Q: The target is a bacterial DUF488 domain-containing protein: MKLFTIGFSGKSAEEFFNLLTRNNIQKVIDIRLNNKSQLAGFTNIKHFPYFLKLHGIKYEHNKLFFPTEELLKNYKNKKITWEEYENIFLNLLKERKIEDKININDFENAVLLCSEKTADKCHRRLSAEYLKKFFNIEIIHL

The starting nanobody is: DVQLQESGGGLVQAGGSLRLSCAASGSISSFEVLGWWRQAPGKEREFVARISSGGVTNLADSVKGRFTISIDSAENTLALQMNRLKPEDTAVYYCFARSDRSYWGQGTQVTVSS

The predicted pose of the binder on its target:
Amino acid sequence: MKLFTIGFSGKSAEEFFNLLTRNNIQKVIDIRLNNKSQLAGFTNIKHFPYFLKLHGIKYEHNKLFFPTEELLKNYKNKKITWEEYENIFLNLLKERKIEDKININDFENAVLLCSEKTADKCHRRLSAEYLKKFFNIEIIHL
Amino acid sequence: DVQLQESGGGLVQAGGSLRLSCAASGSISSFEVLGWWRQAPGKEREFVARISSGGVTNLADSVKGRFTISIDSAENTLALQMNRLKPEDTAVYYCFARSDRSYWGQGTQVTVSS
């Protein structure tokens, strides 16, 4: 099965929604710790579910995949490297036993959402790669 | 249990027009998304056009300005009006509908000759 990821930074609303609709996305799984920031723009929780509904796309905010506030803060303040963030976040997913708490079929035609322009230094990539260890997944970064 | 059946495919010369229709066994208004996808030989199935229950339409860049997607409520059908057809539009065209799960038609062949 295909599992998609997407970031909104650097994309117009038109570009973002075209990527979702052209890939037959039925649900956005928001894995951001904070979805209420003014910097979220069209992805702010105040507006985003309505825009998705207009396109026939469902919205879910899934806390199983959130970084902790401390982890995110330490990385943003440069107290830890990306490699340290990566190890801590992967251990967090392991400790949460997320593979036992999800139904992988709920991720079919779904997209993991975070803010970063690219997936290389984003927890959306780590989350997708973690799930691939347990399920037959092809990862597609939009 | 939902059945989708395409019609209106065929052979047409470049620059011509075709209108595809898709009949549904259930109410077409019950779906969150209705659309058309196509597959050319040796290529993956690609998006053409969709319309959501919220009234939003989306078209692939390659067909923008040439194709129009619509719903005929009286006939309970989804339609694709295809104008100014090009040889590159040659493909099997599939009707698509989504609610709690996805449904696909069997496809109709469109062949555009020069």

A: Every structure and binding effect discussed here is computed, not measured.

Q: With each chain numbered sequentially, the first mutation is Val33Ile in the binder's CDR1. The valine rests against target Gly56. What happens?

A: The modelled interface deteriorates sharply, and no reliable pose emerges. The fit against glycine may be too close for an extra carbon.

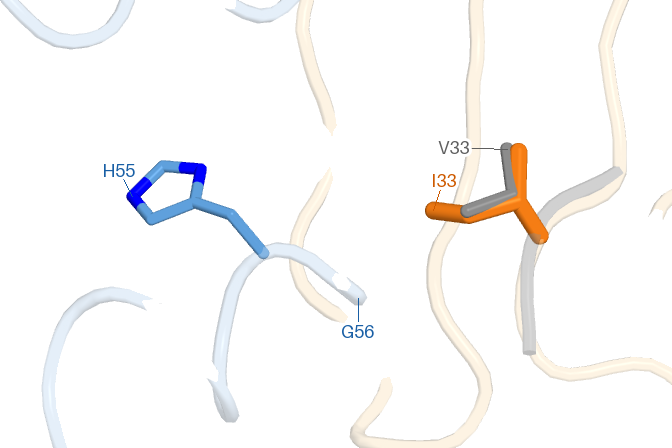
Val33Ile is laid onto the earlier pose, with the old side chain gray, the new one orange, and target His55 and Gly56 blue. Dashes in these pictures mark polar contacts in a single prediction; only those that persist from model to model count as bonds in the text.

Q: What about Arg50Gln in CDR2? The arginine lies against target Thr21 and hydrogen-bonds to the backbone of target His55.

A: This is expected to be a stronger binder and becomes the best design so far. Gln50 loses the hydrogen bond but stays on Thr21, which binder Phe47 now also reaches. A shorter, neutral side chain may let the surfaces settle together.

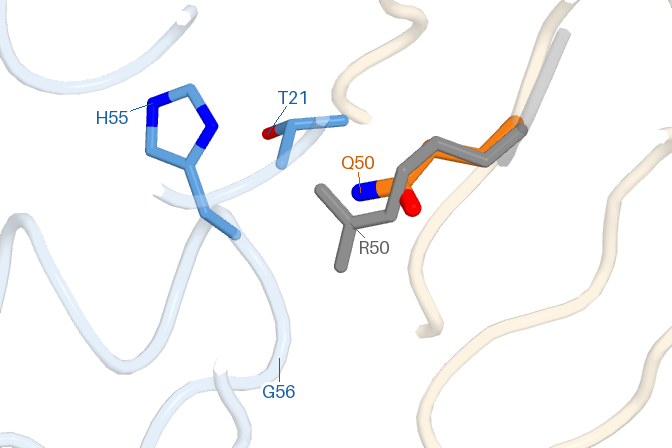
Arg50Gln is shown with target Thr21, His55 and Gly56.

Q: Glu32 in CDR1 grazes target Gly56 and Lys58. How does Glu32Lys fare?

A: It brings a large predicted loss. The binder can no longer be placed confidently, perhaps because the new positive charge repels Lys58.

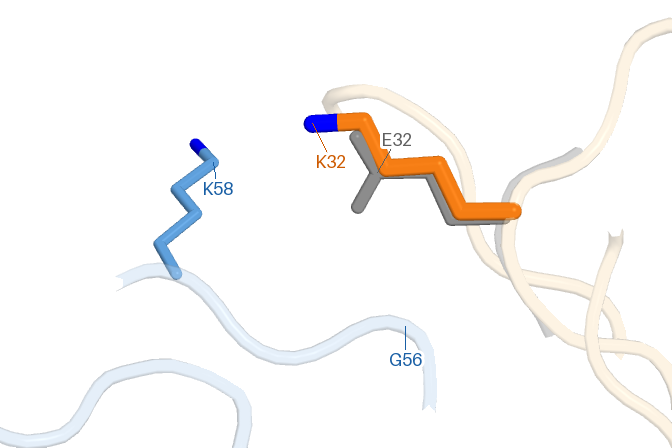
Glu32Lys is shown beside target Gly56 and Lys58.

Q: And Ser99Phe in CDR3, where the serine only brushes target Lys58?

A: The prediction hardly moves, so serine stays. The ring finds no lasting partner, and a new salt bridge from binder Glu32 to Lys58 brings no net benefit.

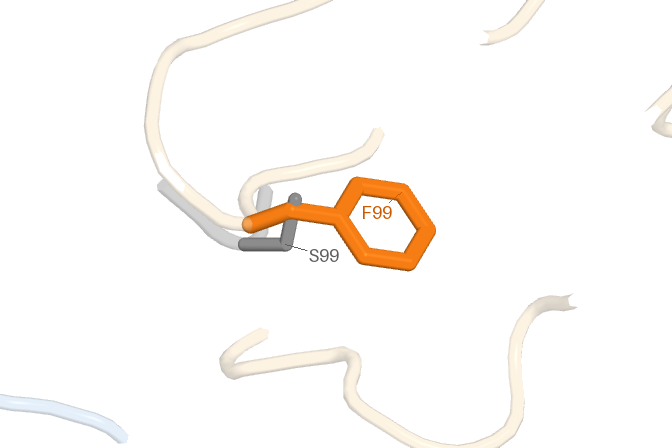
Ser99Phe is shown with no target residue near enough to draw.

Q: Binder Gly54, in CDR2, just reaches target Leu54. What does Gly54Ala do?

A: The modelled interface improves, and the mutation is kept. Alanine packs against that leucine, and binder Asn58 gains a hydrogen bond to target His55. The methyl group probably fills a small hydrophobic gap.

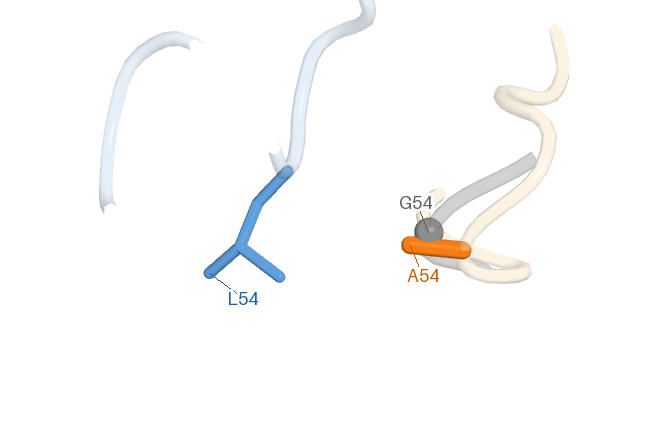
Gly54Ala is shown with target Leu54.

Q: Next is Val33Gln + Arg98Leu. Val33 sits on target Gly56, while Arg98 in CDR3 contacts target Gln26 and hydrogen-bonds to target Asn24 and the Gly56 backbone.

A: That design is expected to be a much weaker binder, and it has no trustworthy pose. A leucine side chain cannot make those hydrogen bonds, and glutamine may crowd Gly56. Either could be responsible.

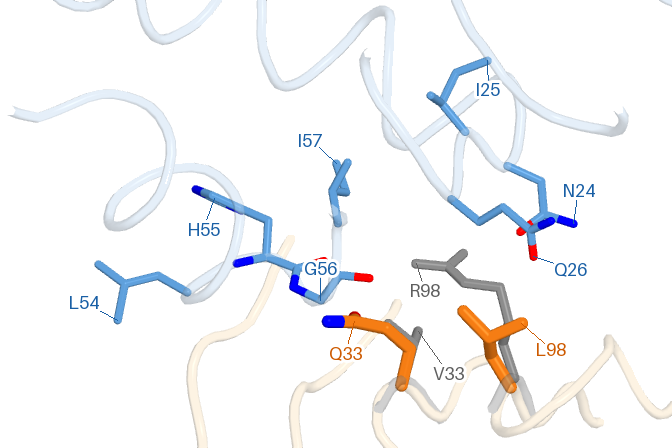
Val33Gln + Arg98Leu is laid onto the earlier pose, near target Asn24, Gln26, His55 and Gly56.

Q: Ile28 in CDR1 has no consistent contact with the target. Does Ile28Val matter?

A: The predicted outcome is essentially unchanged, and isoleucine remains. Valine finds no partner either, which suggests the position lies outside the interface.

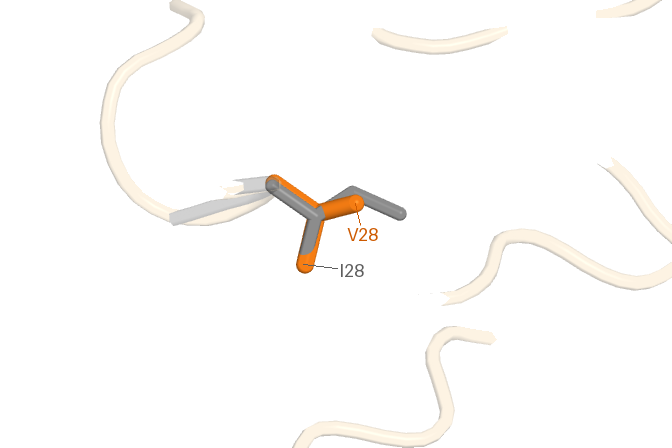
Ile28Val is shown with no target residue in drawing range.

Q: What about Glu32Thr + Ser102Leu? Glu32 skims target Gly56, and Ser102 in CDR3 hydrogen-bonds to target Asn24.

A: The predicted loss is large, leaving no dependable pose. Leucine would put a nonpolar group beside the Asn24 amide, a plausible cause, though its effect cannot be separated from the threonine's.

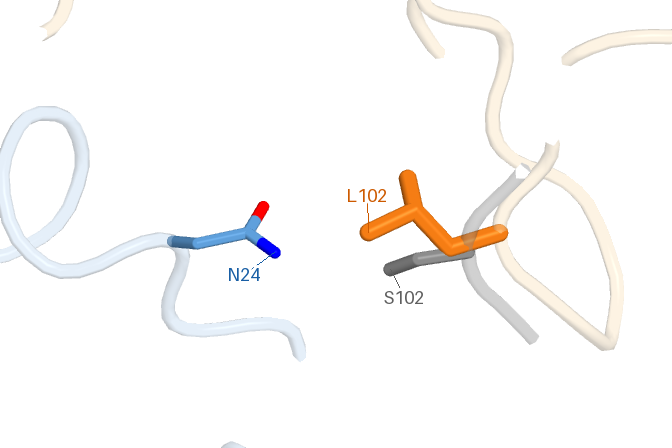
Ser102Leu is shown beside target Asn24.

Q: And Asn58Thr + Ser102Gln? Asn58 in CDR2 lies against target Thr21 and hydrogen-bonds to target His55, while Ser102 has its bond to target Asn24.

A: Together they give a predicted gain and make the best design so far. Thr58 only brushes target Asn18, Thr21 and His55, but Gln102 hydrogen-bonds to target Asn24, Gln26 and Asn109. Its longer reach seems to suit this cluster of amides, although neither mutation appears alone.

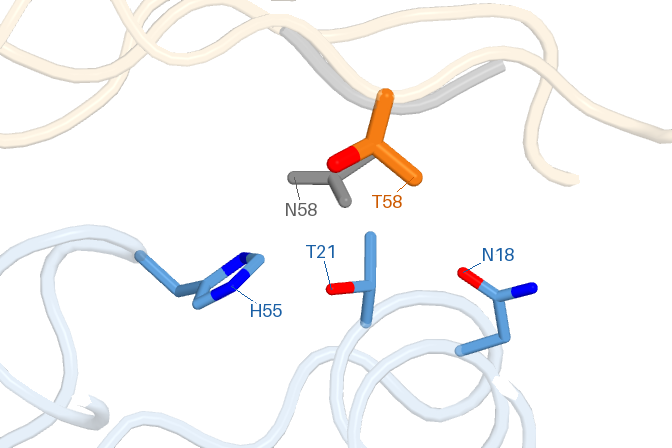
Asn58Thr is shown with target Asn18, Thr21 and His55.

Q: Gln50 rests on target Thr21, and Asp100 in CDR3 has no regular partner. How does Gln50Arg + Asp100Gly compare?

A: It is expected to be a weaker binder. Arg50 regains its bond to the target His55 backbone, and Gly100 grazes target Gln26. Other bonds form to target Thr21 and Arg22, but binder Phe47 leaves Thr21, binder Lys64 loses a salt bridge to target Glu14, and Gln102 loses its bond to target Asn24. This fits the earlier preference for Gln50, though glycine may contribute.

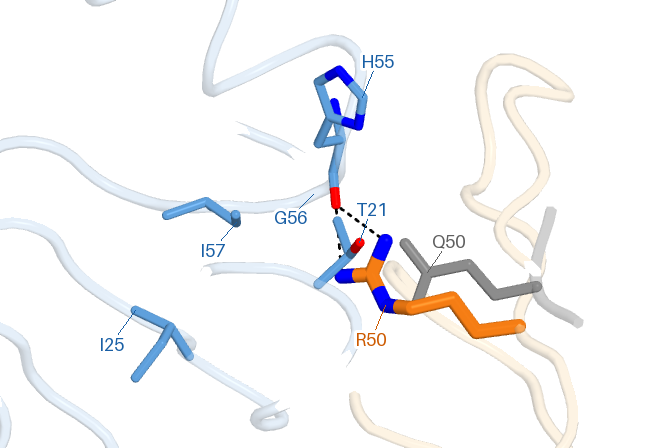
Gln50Arg is shown with target Thr21, Ile25, His55, Gly56 and Ile57.

Q: Ser52 in CDR2 touches target His55 and hydrogen-bonds to the backbone of target Leu54, the residue Ala54 leans on. What comes of Ser52Gly + Ala54Gly?

A: The modelled interface deteriorates greatly. Both glycines make only faint contacts, and Gln102 loses its bond to target Gln26, although binder Ser53 gains one to the target Lys53 backbone. Lost packing and a floppier loop are likely explanations.

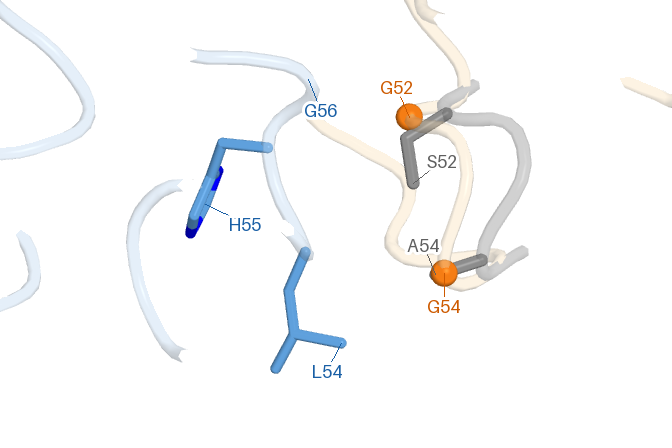
Ser52Gly + Ala54Gly is shown with target Leu54, His55 and Gly56.

Q: What about Glu32Ala, given the glutamate's light contact with target Gly56 and Lys58?

A: The prediction is about level, so Glu32 stays. Alanine still grazes Gly56, binder Asp100 forms a salt bridge with Lys58, and Gln102 loses its bond to target Gln26. The negative charge at 32 appears dispensable.

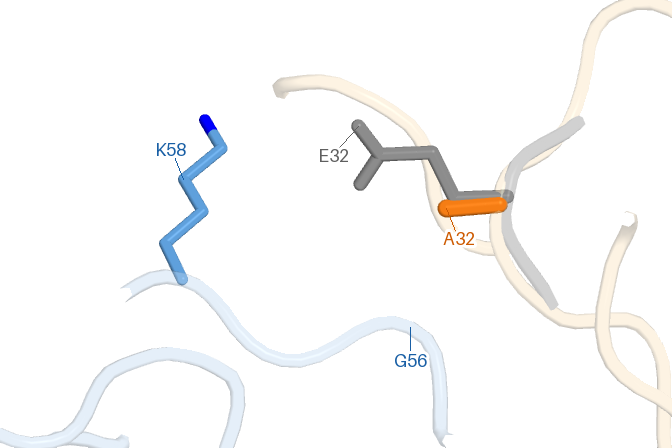
Glu32Ala is shown beside target Gly56 and Lys58.

Q: Ser52Asn replaces the serine that bonds to the target Leu54 backbone and touches His55. What is the result?

A: A much weaker binder is expected, with no convincing pose. Asparagine may be unable to reproduce the geometry of the hydroxyl's hydrogen bond.

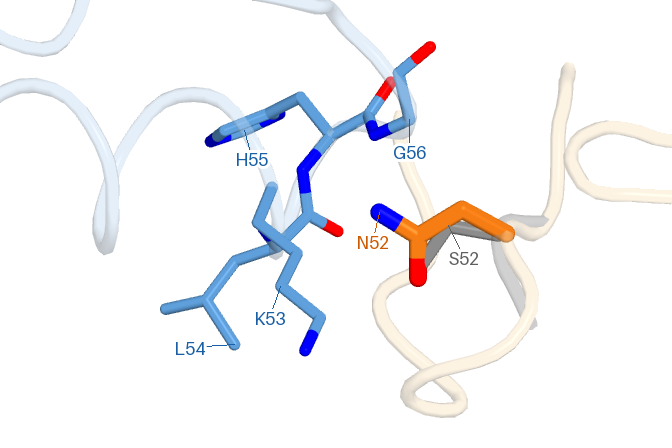
Ser52Asn is laid onto the earlier pose, near target Lys53, Leu54, His55 and Gly56.

Q: Binder Val56, in CDR2, nestles against target Leu54. How does Val56Thr do?

A: There is a predicted loss, even though threonine hydrogen-bonds to that leucine's backbone. Hydrophobic contact seems to be worth more here than the bond replacing it.

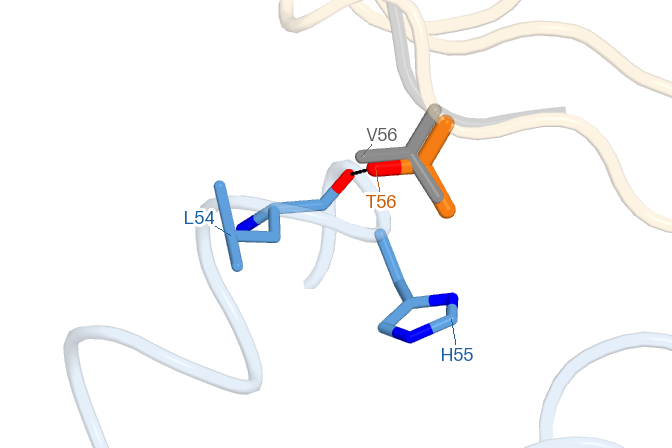
Val56Thr is shown with target Leu54 and His55.

Q: And Gln50Leu + Ala54Leu, where the old residues lie against target Thr21 and Leu54, respectively?

A: The modelled interface deteriorates badly. Binder Leu54 packs against target Lys53 and Leu54, but Leu50 scarcely reaches Thr21. Phe47 also leaves Thr21, and Gln102 loses its bond to target Gln26. Target Arg22 gains bonds to binder Leu59 and Asp61, but sits near the like charge of binder Lys64. Either leucine might be shifting the binder's position.

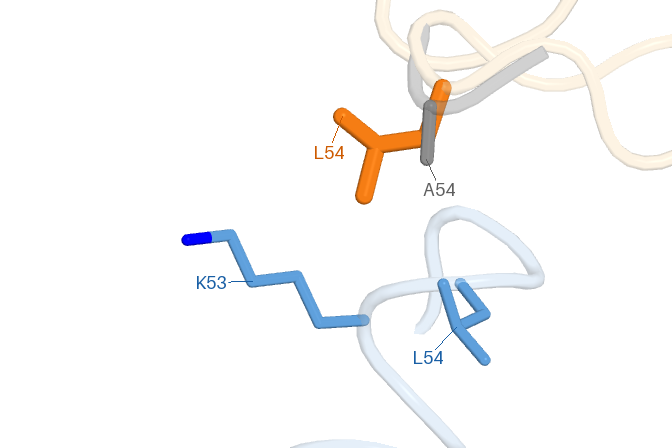
Ala54Leu is shown with target Lys53 and Leu54.

Q: What does Arg98Lys do? The arginine contacts target Gln26 and bonds to target Asn24 and the Gly56 backbone.

A: It causes a large predicted loss. Lysine keeps the Gln26 and Gly56 contacts but misses Asn24, and Gln102 now touches Gln26 without a hydrogen bond. Charge alone seems insufficient, probably because arginine's branched tip can bridge several partners.

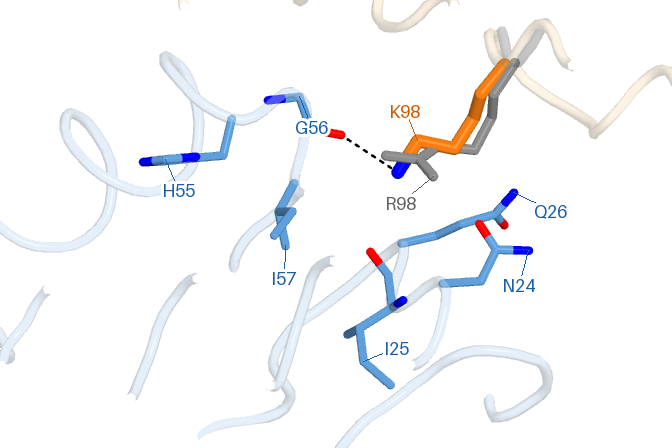
Arg98Lys is shown with target Asn24, Gln26, Gly56 and their neighbours.

Q: And Ser52Leu + Phe96Leu? Ser52 holds the target Leu54 backbone and touches His55, while Phe96 in CDR3 only brushes target Asn24.

A: This is expected to be a weaker binder. Leu96 still brushes Asn24, and Leu52 touches His55 but lacks the hydrogen bond. Binder Ala54 and Val56 come off target Leu54, while binder Glu32 and Val33 rearrange their contacts. Leu52 may push CDR2 away, though the two mutations are confounded. The contacts do not explain why this design suffers less than Ser52Asn.

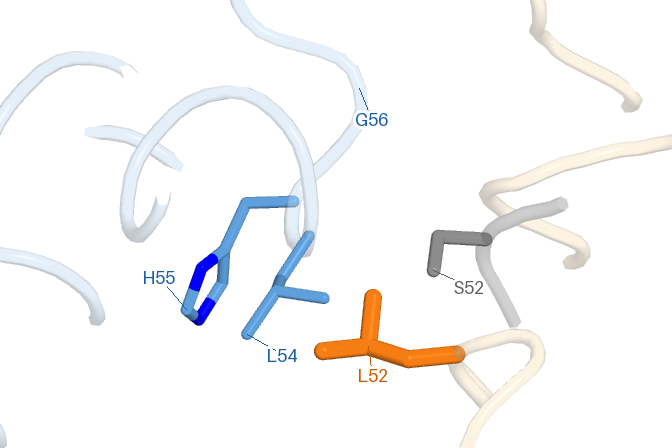
Ser52Leu is shown with target Leu54, His55 and Gly56.

Q: Which design is best overall?

A: The one carrying Arg50Gln + Gly54Ala + Asn58Thr + Ser102Gln. It is expected to be a much stronger binder than the start, and its interface is modelled with moderate confidence.

Its sequence is: DVQLQESGGGLVQAGGSLRLSCAASGSISSFEVLGWWRQAPGKEREFVAQISSAGVTTLADSVKGRFTISIDSAENTLALQMNRLKPEDTAVYYCFARSDRQYWGQGTQVTVSS

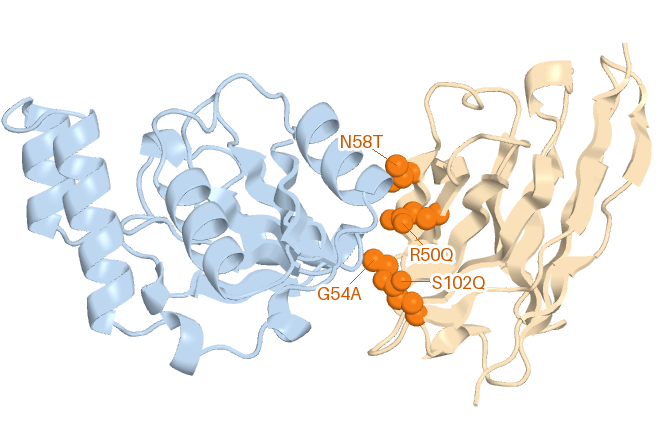
The final complex is shown with the target pale blue, the binder pale orange and the mutated side chains as orange spheres.

Q: What does this target want from a binder?

A: The predictions favor long hydrogen-bonding side chains, Arg98 and Gln102, facing the target loop that holds Asn24 and Gln26. Around target Leu54 and His55 they favor a compact CDR2, with the Ser52 hydroxyl bonding to the backbone and small hydrophobic Ala54 and Val56 against the leucine. Val33 fits closely on target Gly56, and neutral, polar Gln50 suits target Thr21. From the framework, Trp37 meets target Asn24, Phe47 covers target Thr21 and Arg22, and Lys64 pairs with target Glu14, though no design varies these three.

The predictions disfavor enlarging Val33, putting lysine at 32 or 98, replacing Ser52, and making Val56 polar. An added hydrogen bond is no guarantee of a predicted gain, especially when it costs existing packing.